# Varying a minibinder against an ExeA-like protein

An alanine near the C-terminus of the target, an ExeA-like protein from Pseudomonadota, gave this site its character: at the end of a helix, it offered a partner little but a methyl group and backbone. All structures and outcomes here were computed, and none was measured at the bench.

Target sequence: MTGEKPVSAELVESVLSRQLDDLEPTLTRHGYRIKDLVEQFDARPTEIKALFSHALDPVRAAELRDKMLAAGLPI

Starting minibinder, 88 residues: SNEEEKKAMAYIRFFGAIPNAKRLMALAREAVKNGDKEAARYLIRILKEAIKSLKNYGEEDPELKEKGKDFLKDIEEKVAYLEKILSQ

Folding the sequences together gives this model.
Amino acid sequence: MTGEKPVSAELVESVLSRQLDDLEPTLTRHGYRIKDLVEQFDARPTEIKALFSHALDPVRAAELRDKMLAAGLPI
Amino acid sequence: SNEEEKKAMAYIRFFGAIPNAKRLMALAREAVKNGDKEAARYLIRILKEAIKSLKNYGEEDPELKEKGKDFLKDIEEKVAYLEKILSQ
Repeated sequence: MTGEKPVSAELVESVLSRQLDDLEPTLTRHGYRIKDLVEQFDARPTEIKALFSHALDPVRAAELRDKMLAAGLPI
Repeated sequence: SNEEEKKAMAYIRFFGAIPNAKRLMALAREAVKNGDKEAARYLIRILKEAIKSLKNYGEEDPELKEKGKDFLKDIEEKVAYLEKILSQ
């Protein structure tokens, strides 16, 4: 019945999710193209397009966000 | 050339990972201050991946390794300190 959903984890997710608000213009401004993201993060082009349009599954979007932060992308 | 582009991207990513790690550290310190242990542990997990990325980029380029040496020492010490607080 009860899955543990710490309030603090939801706050962190809210703060980090702001990194995705202007993701496409931010990455474009720094020279990243969809193909660069596909290659670096082993993602499908359709996933990257969905990420940019805020239509990607939230779990997958958070995974890609965290990988991008860790890899040094300027988000 | 392809090799010149790869080197340039490694430099961009290396110098992007430093402010990302600083931001993650600041959020982790705030989470610890607020008693949000689960949030702090989550942020430290991402931060450790950023530290790993910096080390990997430095292993591929000695100039990057030298430029990041002091930052890596500092950030790793701070991570260890936060983990100590979280473990009581």

That alanine, Ala70, lay against the binder's second helix, which also ran past target Asp66, Val12 and Ser8. The binder's first helix met target Tyr32, Gln40 and the C-terminal loop.

## Trial 1: N20G and Y57F

Let's talk about N20G with Y57F. Binder Asn20, in helix 1, hydrogen-bonded to the backbone of target Leu69 and Leu73, while Tyr57, in helix 2, rested on target Ala71 and bonded to its backbone. The pair hurt predicted binding badly and was dropped. No reliable pose emerged, but neither new residue could make a side-chain hydrogen bond, a plausible cost at either position.

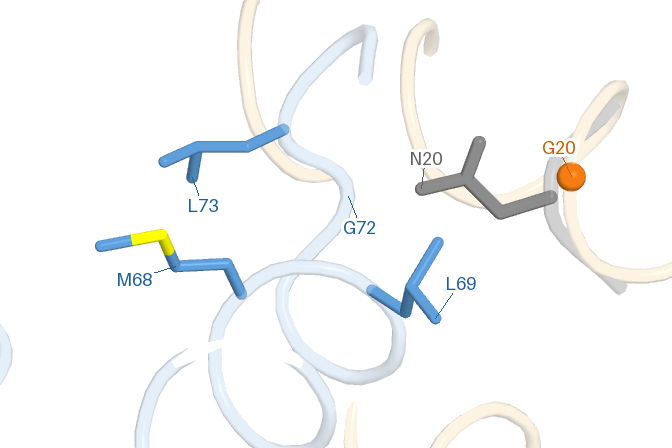
N20G overlaid on the parent's pose, with the old residue gray, the new one orange and target Met68, Leu69, Gly72 and Leu73 blue. In every panel, a dashed line is a polar contact in that particular model; the discussion ignores those that don't recur across predictions.

## Trial 2: A50Y

A50Y enlarged a helix 2 residue that sat against target Ala70. With this mutation, predicted affinity fell steeply, and the parent sequence stood. The variant could not be placed with confidence. A phenol ring probably had no room where alanine had met alanine.

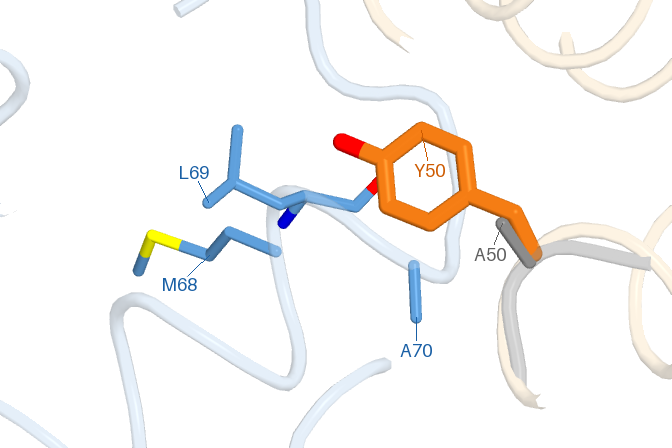
A50Y superposed on the parent's pose, beside target Met68, Leu69 and Ala70.

## Trial 3: R23Y and A39V

R23Y replaced a helix 1 arginine that bonded to the backbone of target Ile75, and A39V a helix 2 alanine lying on target Ser8 and Val12. Judged against the parent sequence, the variant's predicted hold was looser, so it was set aside. Its pose was uncertain; either losing arginine's reach or crowding by the branched valine could have been responsible.

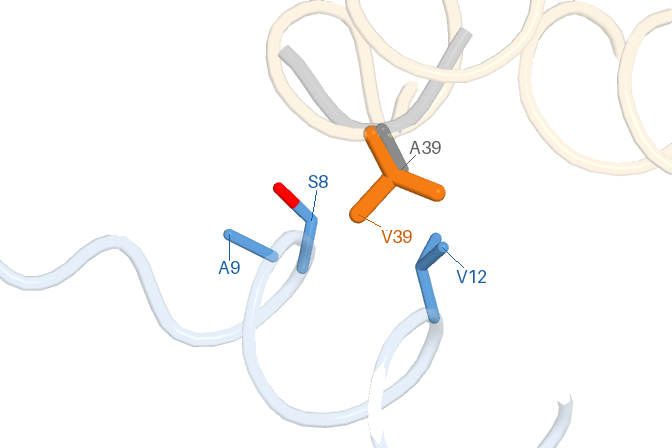
A39V laid onto the parent's pose, with target Ser8, Ala9 and Val12.

## Trial 4: L43F and A50G

L43F and A50G altered helix 2 where it touched target Val12 and Ala70, respectively. Together they made predicted binding much weaker and were discarded. There was no trustworthy pose to inspect. Phenylalanine may have been too bulky, while glycine removed a contacting methyl and may have loosened the helix.

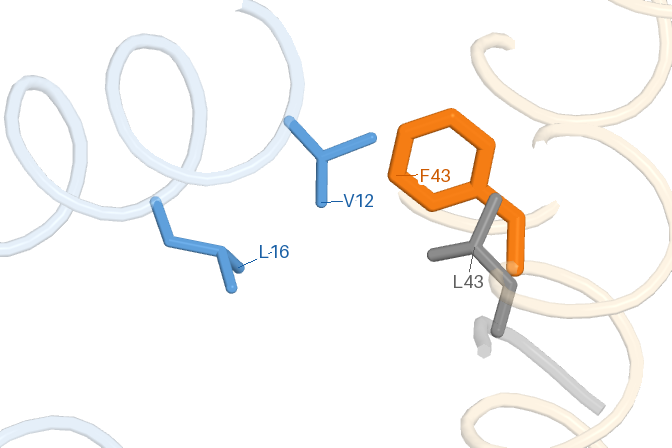
L43F with target Val12 and Leu16.

## Trial 5: D36Y and S53N

D36Y changed a binder loop residue touching target Ser8. S53N changed a helix 2 serine that bonded to the backbone of target Ala70 and touched Ala71. The computed binding call was a gain, and this variant became the parent sequence.

Tyr36 spread across target Pro6, Val7 and Ser8, while Asn53 kept the backbone bond but left Ala71. Binder Asn20 gained packing on target Leu69, and binder Tyr57 stopped packing on Ala71. Broader loop coverage or a better-placed hydrogen bond could have helped; the pairing left that open.

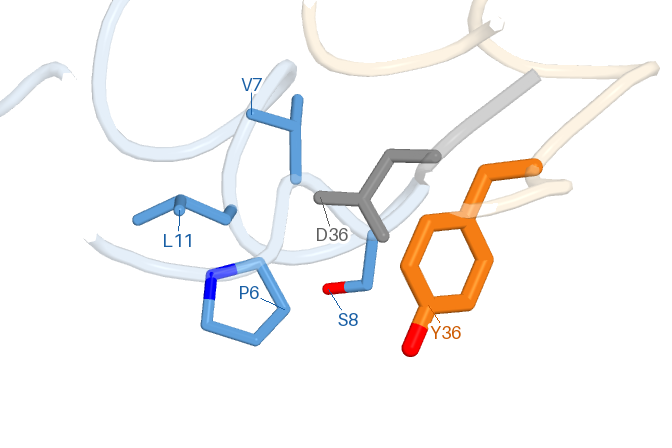
D36Y with target Pro6, Val7, Ser8 and Leu11.

## Trial 6: E49A

E49A trimmed a helix 2 glutamate that leaned on target Ala70. The predicted call: worse, so Glu49 stayed. The complex lacked a dependable pose, but glutamate's methylenes may have supplied packing beyond a methyl group's reach.

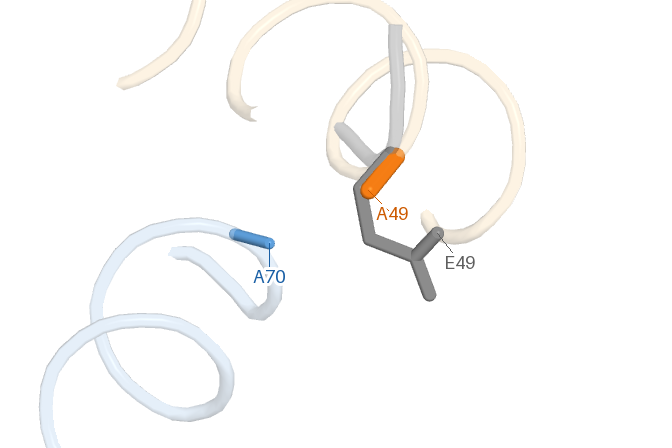
E49A beside target Ala70.

## Trial 7: E30M and A31F

Next came E30M with A31F, late in helix 1, where Glu30 lay against target Val7 and Ala31 just grazed it. The pair hurt modelled binding and was not kept.

Met30 found no lasting partner, whereas Phe31 reached target Leu11. Binder Tyr36 traded target Ser8 for Leu11, binder Asn20 shifted its packing from target Leu69 to Gly72, and binder Ile46 picked up target Ala70. The new contacts apparently did not repay the disturbance.

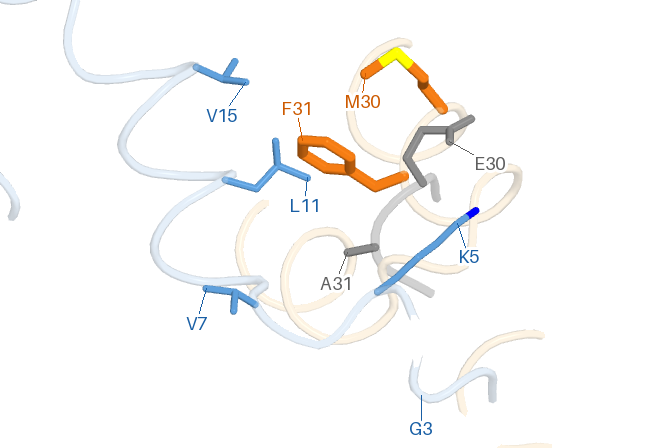
A31F and E30M with target Gly3, Lys5, Val7, Leu11 and Val15.

## Trial 8: R13K and E30F

In helix 1, R13K replaced an arginine hydrogen-bonded to target Gln40, and E30F the glutamate on target Val7. With both mutations, expected affinity dropped sharply, and neither was retained. No convincing pose remained. Lysine may have missed the guanidinium's bonding geometry, or the ring may have fitted poorly beside Val7.

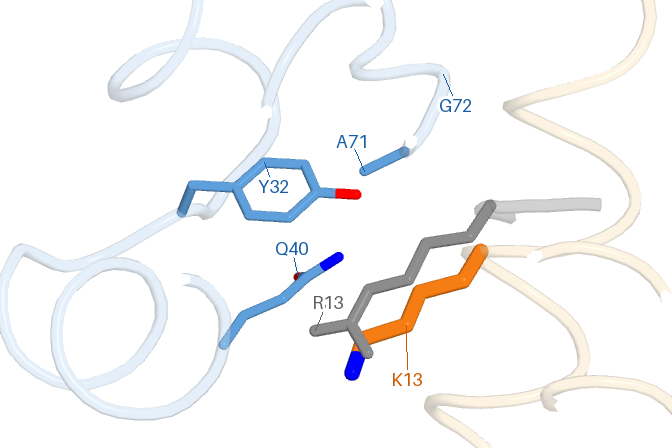
R13K with target Tyr32, Gln40, Ala71 and Gly72.

## Trial 9: Y36E and E83D

Y36E removed the loop ring covering target Pro6, Val7 and Ser8, while E83D shortened a helix 3 residue with no stable target contact. Relative to the parent sequence, the modelled grip was looser, and the variant was dropped. Glu36 kept Val7 and Ser8 but lost Pro6, and Asp83 remained unengaged. The lost packing may have mattered, though aspartate's poorer helix propensity could also have contributed.

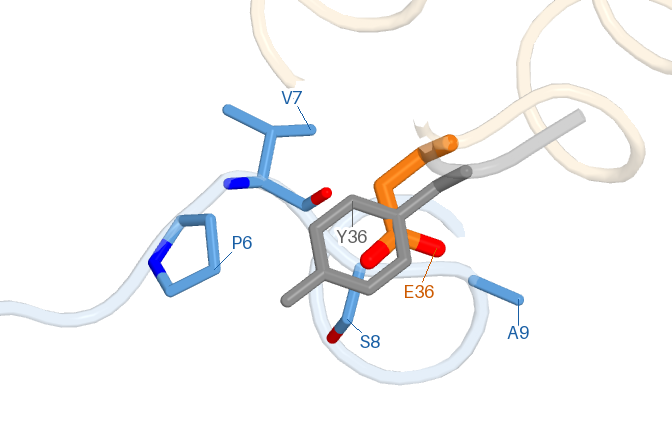
Y36E with target Pro6, Val7, Ser8 and Ala9.

## Trial 10: Y11R and Y36D

Y11R changed a helix 1 tyrosine lacking any steady target partner, and Y36D restored aspartate in place of the ring on target Pro6 through Ser8. They made predicted binding stronger, and both were carried forward.

Asp36 touched target Ser8 and now hydrogen-bonded to the backbone of Ala9, while Arg11 stayed unengaged. A short carboxylate suits the free backbone amides at the start of a helix, which may explain the gain, although an indirect effect of Arg11 could not be excluded.

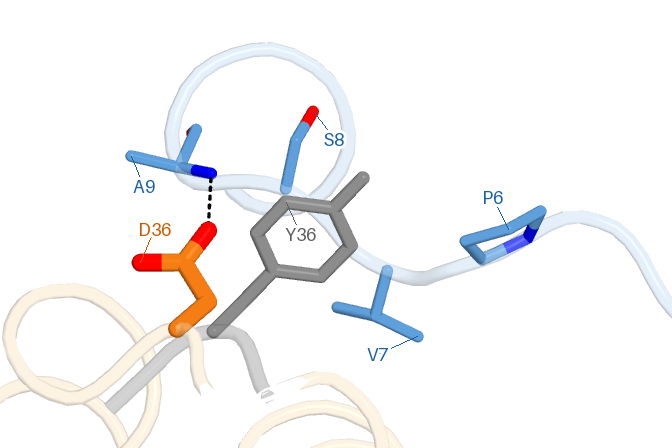
Y36D with target Pro6, Val7, Ser8 and Ala9.

## Trial 11: I46L and A50L

I46L and A50L put leucines where helix 2 met target Asp66 and Ala70, respectively. The computed binding call was a large loss, leaving the parent sequence unchanged.

Both leucines kept those partners. Binder Ala17, Ala39 and Tyr42 gained packing on target Gly72, Ser8 and Asp66, in that order, but binder Met9 and Arg13 lost theirs on target Tyr32 and Gln40. Extra bulk at 50 may have tilted the binder, consistent with A50Y, though I46L could have shared the blame.

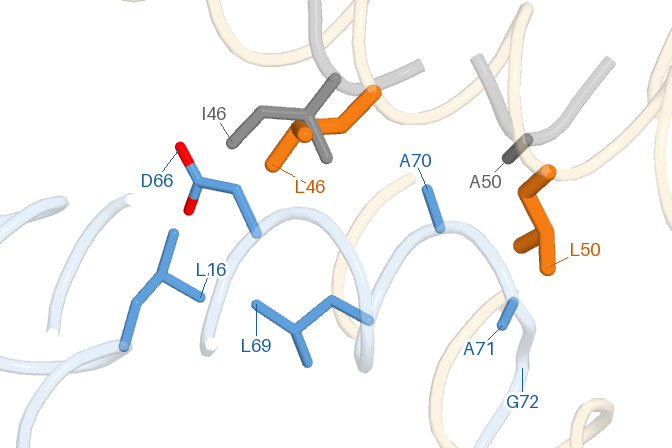
I46L and A50L with target Leu16, Asp66, Leu69, Ala70, Ala71 and Gly72.

## Trial 12: L43P and E49P

L43P and E49P replaced helix 2 residues resting on target Val12 and Ala70. The predicted call: worse, and both were discarded.

Pro43 only brushed Val12, while Pro49 still met Ala70. Binder Leu27 gained target Leu16 and binder Ala39 gained target Val7 and Ser8, but Asp36 lost its bond to target Ala9. Lacking a backbone amide hydrogen, the prolines probably distorted the helix.

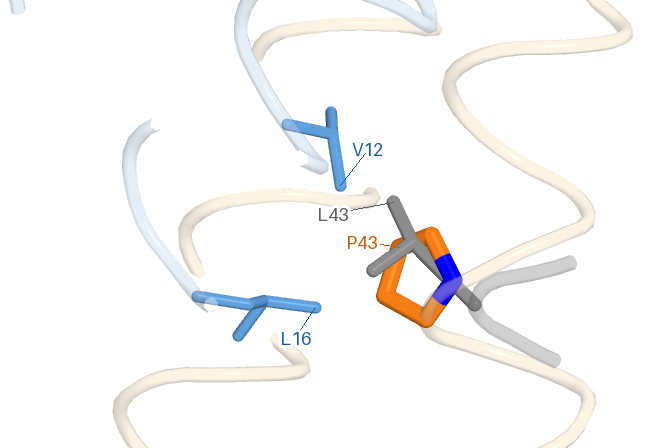
L43P with target Val12 and Leu16.

## Trial 13: R13Q

Let's turn to R13Q, at the helix 1 arginine that lay against target Gln40 and hydrogen-bonded to it. The mutation helped predicted binding and joined the parent sequence.

Gln13 bonded to both target Tyr32 and Gln40 and packed against Leu73, while binder Lys6 gained a salt bridge to target Glu39. A compact amide, able to both donate and accept hydrogen bonds, seemingly suited this neutral polar patch better than a long cation.

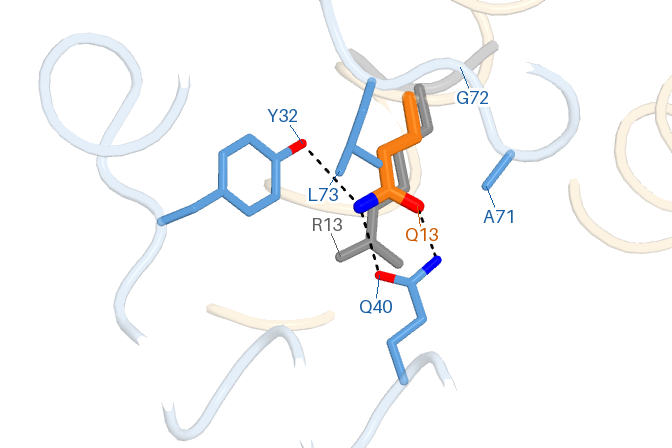
R13Q with target Tyr32, Gln40, Ala71, Gly72 and Leu73.

## Trial 14: I46K and Y57L

In helix 2, I46K replaced the isoleucine against target Asp66, and Y57L the tyrosine bonded to the backbone of target Ala71. With these mutations, predicted affinity plunged, so the parent sequence stood. The pose was too uncertain to show any salt bridge to Asp66. Losing either isoleucine's compact packing or tyrosine's hydrogen bond could have been costly.

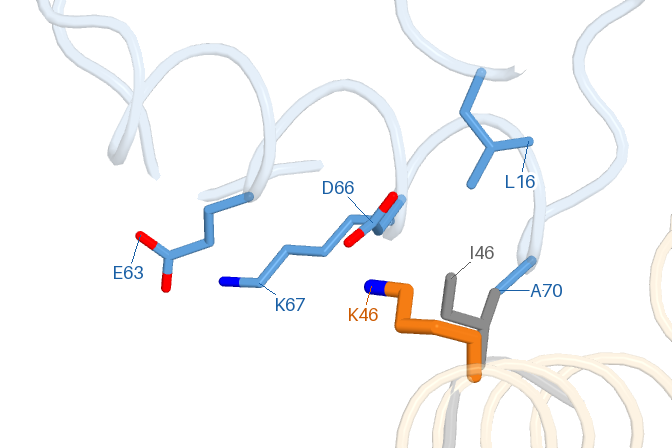
I46K overlaid on the parent's pose, with target Leu16, Glu63, Asp66, Lys67 and Ala70.

## Trial 15: I46H and Y57F

I46H and Y57F changed the same binder residues, the partners of target Asp66 and Ala71. Judged against the parent sequence, the predicted hold was far looser, and the variant was dropped. It had no reliable placement. Histidine may have fitted poorly, and phenylalanine lacked the bonding hydroxyl, as had every replacement for Tyr57, though none was tested alone.

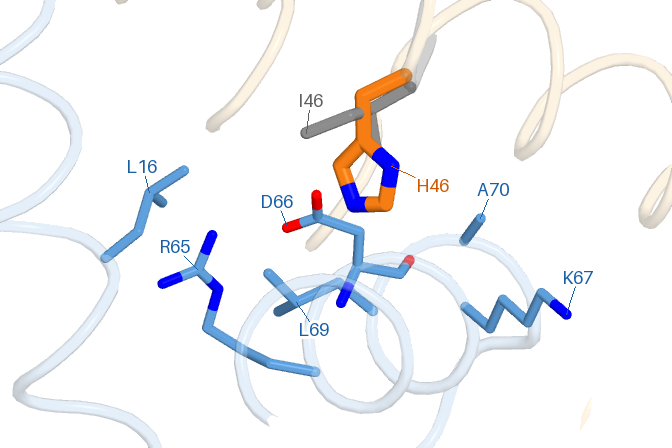
I46H superposed on the parent's pose, with target Leu16, Arg65, Asp66, Lys67, Leu69 and Ala70.

## Trial 16: P19E

P19E replaced a helix 1 proline that had no persistent target contact. It made predicted binding essentially no different and was not adopted. Glu19 also stayed clear of the target. Binder Glu30 and Ala31 lost their packing on target Val7, a distant change with no obvious explanation or cost.

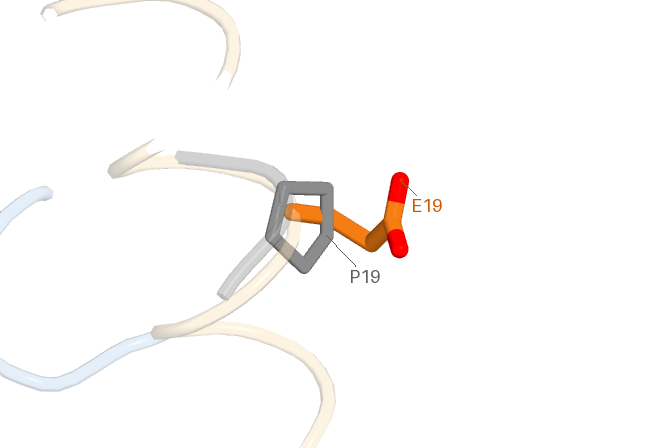
P19E, with no target residue near enough to draw.

## The best design

The best design was the trial 13 variant, which differed from the start by Y11R, R13Q and S53N. Its predicted binding ranked far above the start's, and its interface was modelled with confidence.

Final sequence: SNEEEKKAMARIQFFGAIPNAKRLMALAREAVKNGDKEAARYLIRILKEAIKNLKNYGEEDPELKEKGKDFLKDIEEKVAYLEKILSQ

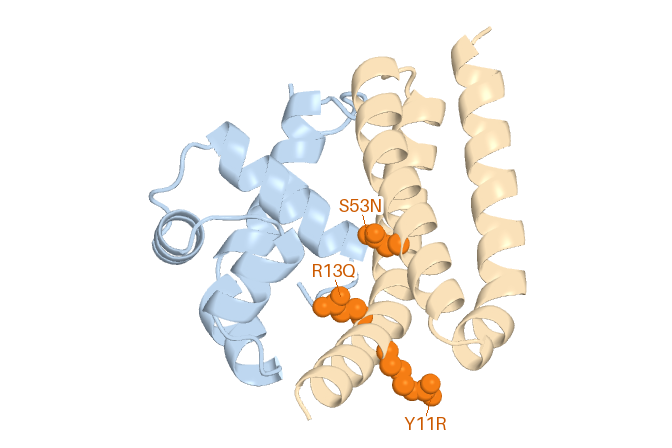
The whole final complex, with the target pale blue, the binder pale orange and side chains that differ from the start as orange spheres.

## What this target wants from a binder

The predictions favored a close fit around target Ala70, with a small alanine at binder position 50 and a longer glutamate at 49. They also favored glutamine over arginine at 13, bridging target Tyr32 and Gln40. These preferences had the clearest support, since each was tested by a single mutation.

Paired mutations suggested keeping polar side chains that reached the target's backbone: binder Asn20, Arg23, Asn53 and Tyr57 around the C-terminal stretch, and Asp36 at target Ser8 and Ala9. They likewise pointed to aliphatic packing from binder Ala39, Leu43 and Ile46. Other contacts in the final model went untested: binder Met9 on target Tyr32, binder Tyr42 on target Val12, Arg65 and Asp66, and salt bridges from binder Glu5 and Lys6 to target Arg33 and Glu39.

The predictions disfavored bulk at 50 and, less separably, prolines in helix 2, large hydrophobic residues at 30 and 31, and replacements that removed hydrogen bonds to the target's C-terminal backbone.